Scientist: An isoleucine sits amid the charged residues of a helix near the start of our target, a DUF1801 domain-containing protein from Bacteroidota. The binder is an antibody Fv.

The target sequence is MLRVEERIMVDVLRQIIAGNIPNTFKEKISYNVPLFYGRKGLCIIWPSTVPRGGIKKEVLLGFWYGNKLKDVDHHLTHGTNKQIFYKIFYTPEEIDEKAIVKLLKEAVSLDNAAR

The starting design is VH: EVQLVQSGAEVKKPGESLKISCKGSGYLFKYFSIGWVRQMPGKGLEWMGIINVKDSDTRYSPSFQGQVTISADKSITTAYLQWSSLKASDTAMYYCARAYGYDEQALMDLWGQGTLVTVSS VL: DIVMTQTPLSSPVTLGQPASISCRSSQSLLSSDGRYYLSWLQQRPGQPPRLLIYEASYQFSGVPDRFSGSGAGTDFTLKISRVEAEDVGVYYCMQYLQTPYTFGGGTKVEIK

Backbone model:
Amino acid sequence: MLRVEERIMVDVLRQIIAGNIPNTFKEKISYNVPLFYGRKGLCIIWPSTVPRGGIKKEVLLGFWYGNKLKDVDHHLTHGTNKQIFYKIFYTPEEIDEKAIVKLLKEAVSLDNAAR
Amino acid sequence: EVQLVQSGAEVKKPGESLKISCKGSGYLFKYFSIGWVRQMPGKGLEWMGIINVKDSDTRYSPSFQGQVTISADKSITTAYLQWSSLKASDTAMYYCARAYGYDEQALMDLWGQGTLVTVSS
Amino acid sequence: DIVMTQTPLSSPVTLGQPASISCRSSQSLLSSDGRYYLSWLQQRPGQPPRLLIYEASYQFSGVPDRFSGSGAGTDFTLKISRVEAEDVGVYYCMQYLQTPYTFGGGTKVEIK
């Protein structure tokens, strides 16, 4: 069961994403977490209570093809993952809507250009 | 640094109008609700109502329906509680609180400092 | 409307000793999602309310571990394991299962 802070972060992130992607993109639950997709995967929200997250009180927003985003302000990191780049939020207050919207527009554009 | 900062204390006469404010900062205001709570002098807490800031959906306690108006302006991250005609019985401390939850279960997790309203003839 | 009843009205406590506050609702606070929508608030003298416990038993961020909540159905308890001077104030339970949300009448905790 998610702590209320994690539930807040998940829902706020879901609302930001849903409100800033075309209606041709869809949301589904994959791996028991929200995944957004168009022609391919767009982004995923992974709360910390899933064991493979290995963390407490945090929520990850991952971009499925984050390695192909410009991300000129370096909002995303990737650890050892060569494809999925992500941002970790520890509190709802860390959610920067403008930064996320900018990344979403890049990711949507990338998906539209895909064959 | 999440804050709800309420407007200052008010001294009013019966029949006057009043609009008090609750300004949120340090969080994404439009994705939360704002609830209002009354505390009459020496008394407990009474829930007045709540507004979902994103869509302006507003719910009132039956005791306050038609007595006050709750509104919000997300462009300046501010919620309001308003009376068209104050009564002496409106003398109380008024709190706003940030609220969040699924469907109708909205948890009031962070509270403003309160606005004292005194209505006397 | 769901009526919330708190006992006791006043709880004088010796520093370092436990305090226990009861809250009873007029109907079950269990939602179909398996959660009890009951919160506990603290109001120190001259201050706004502060959230301590949500969903009957979960500690809100920044709340000392000495505060714990328990209960189910219609009966809920807030416990302070060792009362400190800063714990003086009035404690309220609040149901947020359905509107209108309703508060208990409050319990004053004071040092004797």

Colleague: Every structure and outcome here is a computed prediction rather than a measurement. Numbering is sequential along each chain, and HC and LC mark the binder's heavy and light chains. Each trial builds on the reference, the best design so far.

Scientist: Is binding impaired by HC Y100R/LC Q59Y?

Colleague: Yes, severely, in the prediction. HC Y100 in CDR-H3 lies against target R7, I8 and D11, while LC Q59 in CDR-L2 grazes target R3. The variant has no reliable pose. Arginine might repel target R7, but neither replacement can be blamed individually.

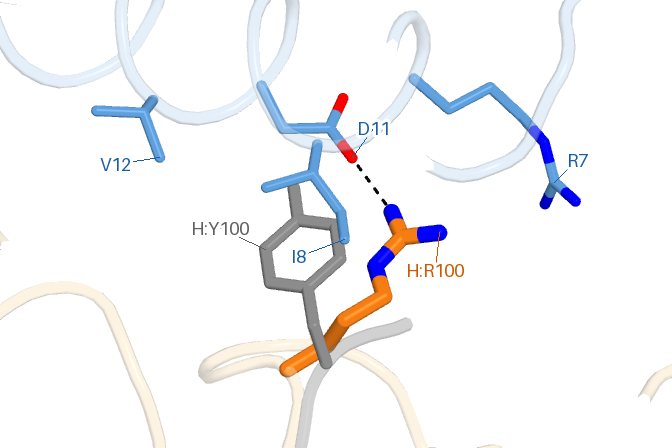
HC Y100R is shown with the old side chain gray, the new one orange, and target R7, I8, D11 and V12 blue. Here and below, any dashes link polar atoms that lie close in one sampled model; the description keeps to bonds found in a majority of the models.

Scientist: Is the LC Y54D variant predicted to be the better binder?

Colleague: No, predicted worse. This framework tyrosine rests on target V4 and hydrogen-bonds to its backbone. The variant cannot be placed confidently, but a carboxylate may be unwelcome beside the target's nonpolar V4 and acidic E5.

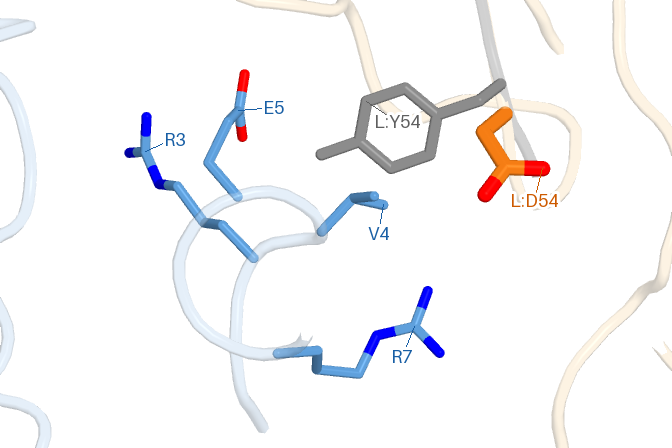
LC Y54D is shown with target R3, V4, E5 and R7.

Scientist: What's the binding outcome of HC F32I?

Colleague: A large predicted reduction. The CDR-H1 phenylalanine covers target I8 and V12. No dependable pose emerges with isoleucine; perhaps a shorter, branched chain cannot span that hydrophobic patch as a flat ring does.

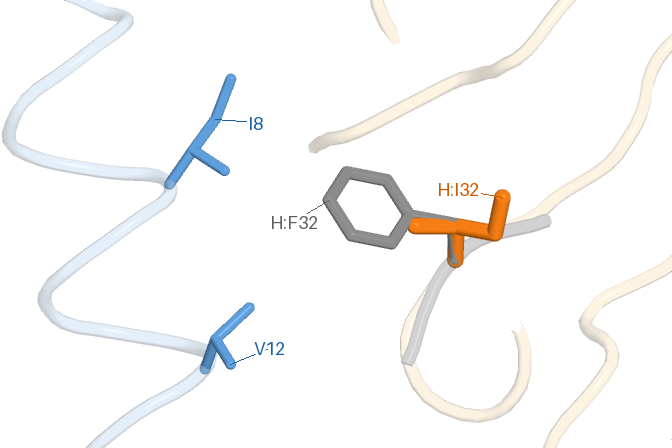
HC F32I is shown with target I8 and V12.

Scientist: Does HC K54F/Y100W bind less well than the reference?

Colleague: Yes, far less well, as modelled. HC K54 in CDR-H2 hydrogen-bonds to target Q15, which a phenylalanine side chain cannot do, and tryptophan enlarges the ring facing target R7, I8 and D11. Without a trustworthy pose, the cause stays open.

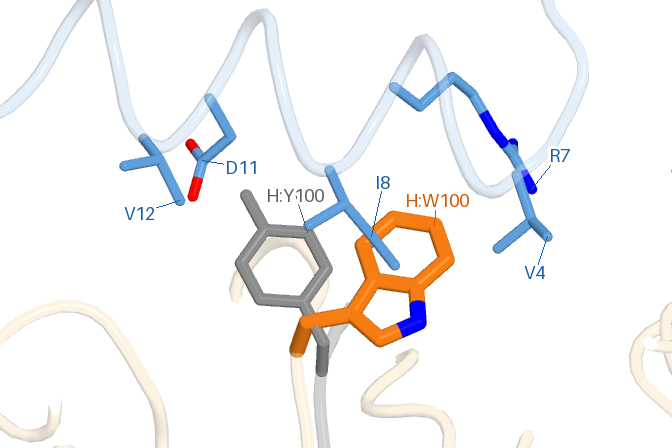
HC Y100W is shown with target V4, R7, I8, D11 and V12.

Scientist: Would HC D55N/Y102K likely compromise the binder's hold?

Colleague: Unlikely; the hold is predicted to tighten, and both replacements enter the reference. HC 55 in CDR-H2 makes no lasting contact either way. In CDR-H3, a tyrosine against target D11 becomes a lysine near target R14, a like charge. LC Q59 gains a backbone hydrogen bond to target R3, but the contacts don't clearly explain the improvement.

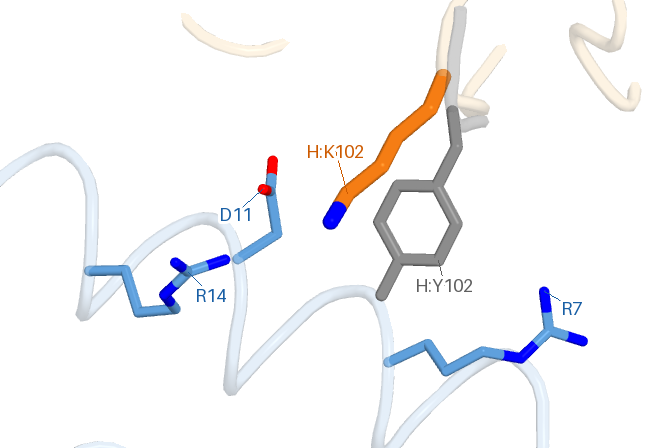
HC Y102K is shown with target R7, D11 and R14.

Scientist: Is binding impaired by HC L107V?

Colleague: Yes, predicted binding weakens. This CDR-H3 leucine sits against target V4, which valine hardly reaches. Being one carbon shorter probably costs it hydrophobic contact.

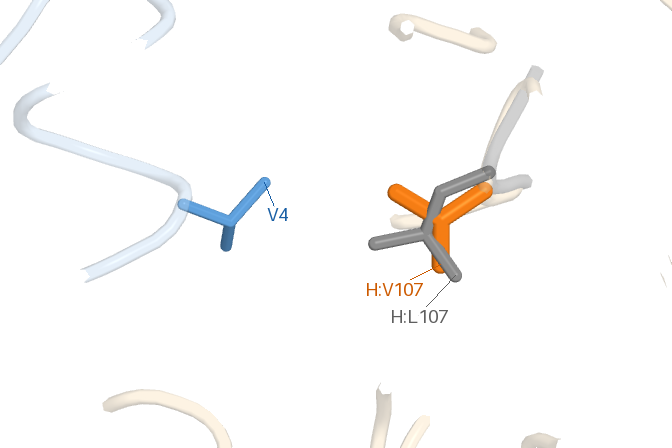
HC L107V is shown with target V4.

Scientist: Is HC Y100W alone predicted to give the better binder?

Colleague: Yes, predicted better, and it is carried forward. Tryptophan gives up tyrosine's hydrogen bond to the target R7 backbone, but still covers target R7, I8 and D11, reaches V4 and hydrogen-bonds to D11. Its broad ring and NH donor seem to suit this partly nonpolar, partly charged surface.

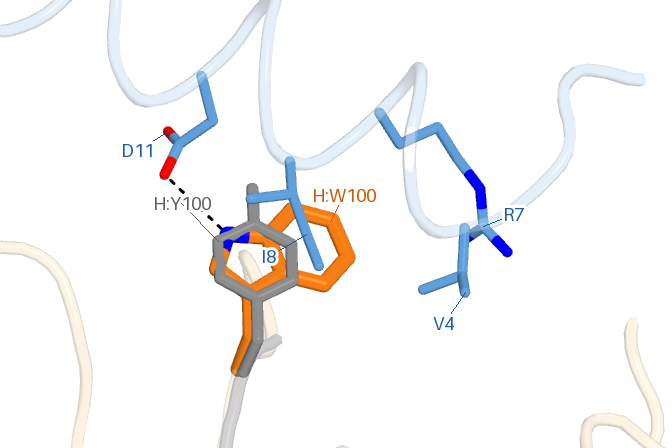
HC Y100W is shown with target V4, R7, I8 and D11.

Scientist: What's the binding outcome of LC Y36Q?

Colleague: No meaningful predicted shift, so the reference stays. Neither side chain at this CDR-L1 position steadily touches the target, which probably explains the tolerance.

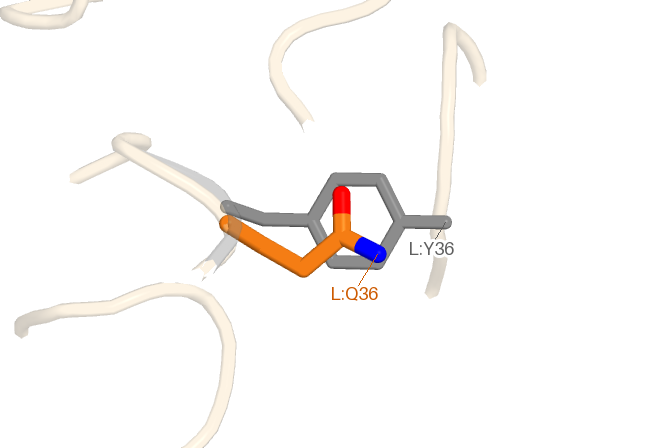
LC Y36Q is shown with no target residue near enough to draw.

Scientist: Does LC Y54A bind less well than the reference?

Colleague: No, about as well in the prediction, though it isn't kept. Alanine loses the hydrogen bond and only brushes target V4, which also loses its packing with HC W100 and L107. New contacts may compensate: LC E55 with target V4, LC Y58 with target R3, and HC F32 with target V12. Aspartate's penalty here may therefore reflect its charge more than the missing ring.

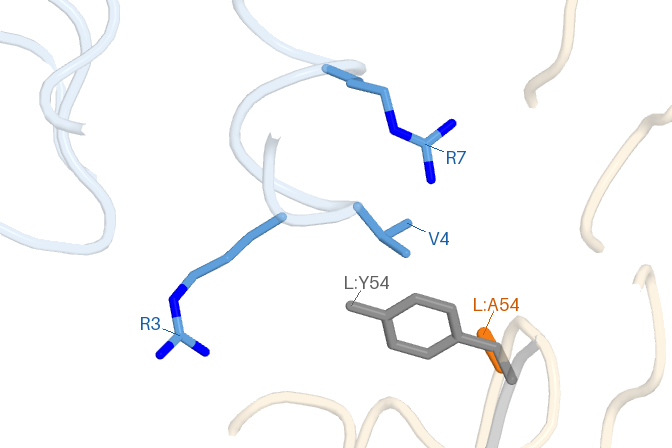
LC Y54A is shown with target R3, V4 and R7.

Scientist: Would LC F60V likely compromise the hold?

Colleague: Yes, a weaker hold is expected. The CDR-L2 ring leans on target V4, whereas valine scarcely meets it. Despite some new contacts elsewhere, HC R98 loses its salt bridge to target E93, and HC W100 its hydrogen bond to target D11. The ring may help seat the whole binder.

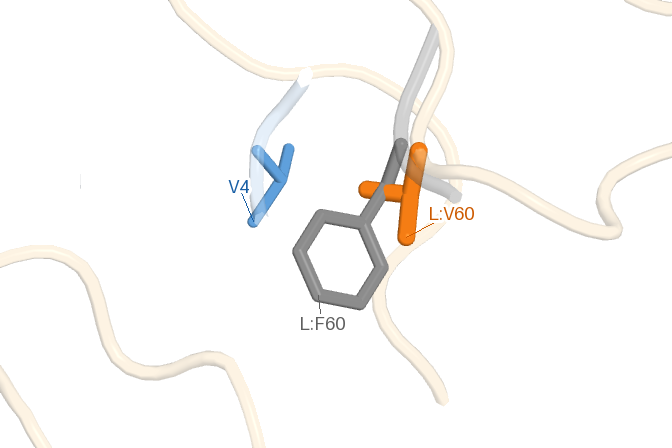
LC F60V is shown with target V4, the old binder overlaid on the new pose.

Scientist: Is binding impaired by HC K54F/K102H?

Colleague: No, predicted binding is preserved, and the reference is unchanged. Phenylalanine forfeits the hydrogen bond to target Q15, while histidine removes the like-charge pairing with target R14 and settles against D11. Loss and gain may cancel.

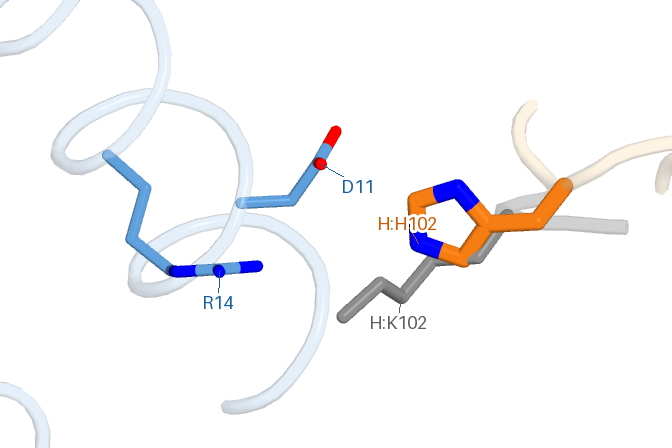
HC K102H is shown with target D11 and R14.

Scientist: Is the HC W100S variant predicted to be the better binder?

Colleague: No, predicted far worse. Tryptophan's packing across target V4, R7, I8 and D11 shrinks to a glancing touch on I8, and its hydrogen bond disappears. Serine is presumably too small to fill the space.

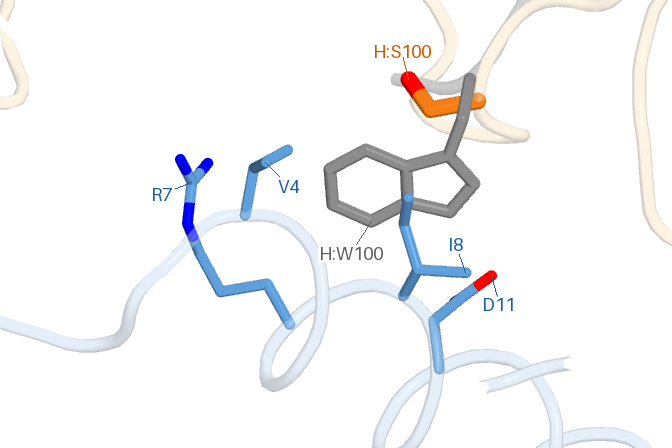
HC W100S is shown with target V4, R7, I8 and D11.

Scientist: What's the binding outcome of HC D109L?

Colleague: A predicted improvement, which becomes the reference. The CDR-H3 aspartate only skims target I8, whereas leucine nestles against it. A hydrocarbon side chain likely suits that nonpolar neighbour better than a charge that prefers water.

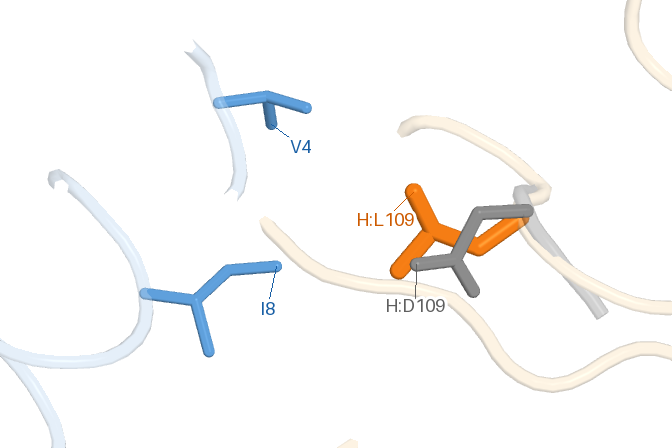
HC D109L is shown with target V4 and I8.

Scientist: Does HC W100Y/LC R35S bind less well than the reference?

Colleague: Yes, less well, as computed. Tyrosine keeps target I8 and D11 but loses V4, R7 and the hydrogen bond to D11. In CDR-L1, serine removes a like charge near target R7, but also most of arginine's contact with target M1 and R7. The earlier tryptophan gain suggests that reversing it contributes; serine's share is unclear.

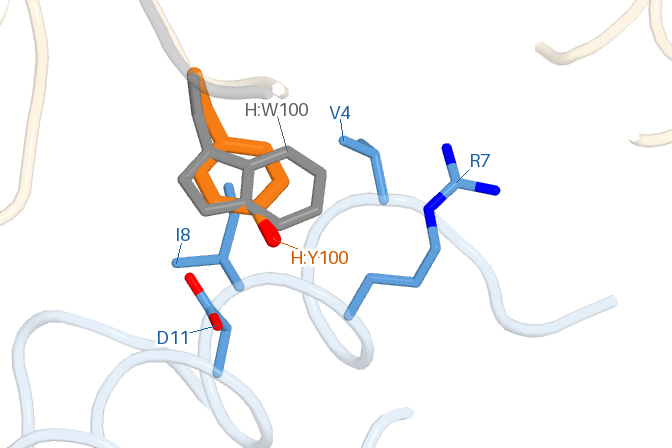
HC W100Y is shown with target V4, R7, I8 and D11.

Scientist: Would HC D103G/LC F60Y likely compromise the hold?

Colleague: Unlikely; the predicted hold stays about the same, and neither replacement is kept. HC 103 in CDR-H3 has no stable contact before or after. Tyrosine preserves the ring against target V4 and also reaches E5, while HC K102 gains a salt bridge to target D11, without evident net benefit.

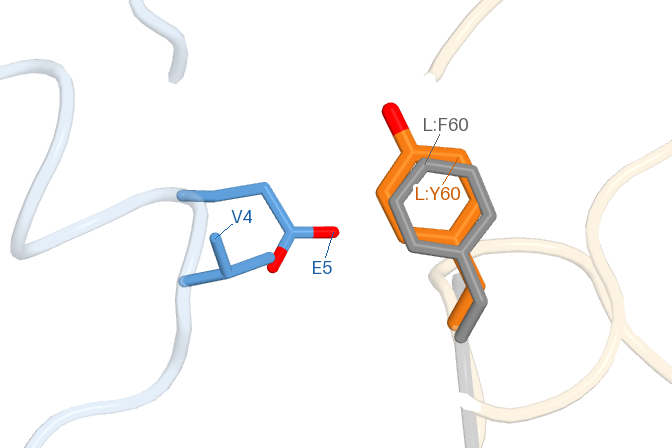
LC F60Y is shown with target V4 and E5.

Scientist: Which design comes out best overall?

Colleague: The one carrying HC D55N/Y100W/Y102K/D109L. It is predicted to bind far better than the start, with a confidently modelled interface.

Its sequence is VH: EVQLVQSGAEVKKPGESLKISCKGSGYLFKYFSIGWVRQMPGKGLEWMGIINVKNSDTRYSPSFQGQVTISADKSITTAYLQWSSLKASDTAMYYCARAWGKDEQALMLLWGQGTLVTVSS VL: DIVMTQTPLSSPVTLGQPASISCRSSQSLLSSDGRYYLSWLQQRPGQPPRLLIYEASYQFSGVPDRFSGSGAGTDFTLKISRVEAEDVGVYYCMQYLQTPYTFGGGTKVEIK

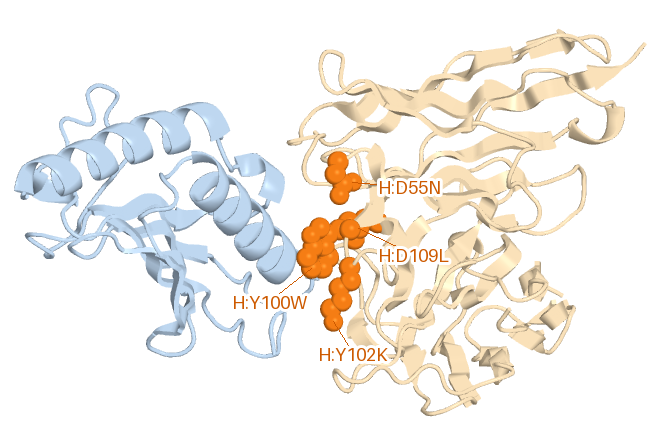
The final complex is shown with the target pale blue, the binder pale orange, and side chains that differ from the start as orange spheres.

Scientist: So what does this target want from a binder?

Colleague: The predictions favor covering its hydrophobic stripe of V4, I8 and V12. That means tryptophan at HC 100, which also bonds to target D11, phenylalanine at HC 32, leucines at HC 107 and 109, and an aromatic ring at LC 60. Around these, HC K30, HC R98 and LC E55 form salt bridges with target E97, E93 and R7 respectively, and HC Y31 lies across target V12, Q15 and I16, though no trial replaces them. The predictions disfavor aspartate near the stripe, at LC 54 or HC 109, and smaller side chains at HC 32, HC 100, HC 107 or LC 60.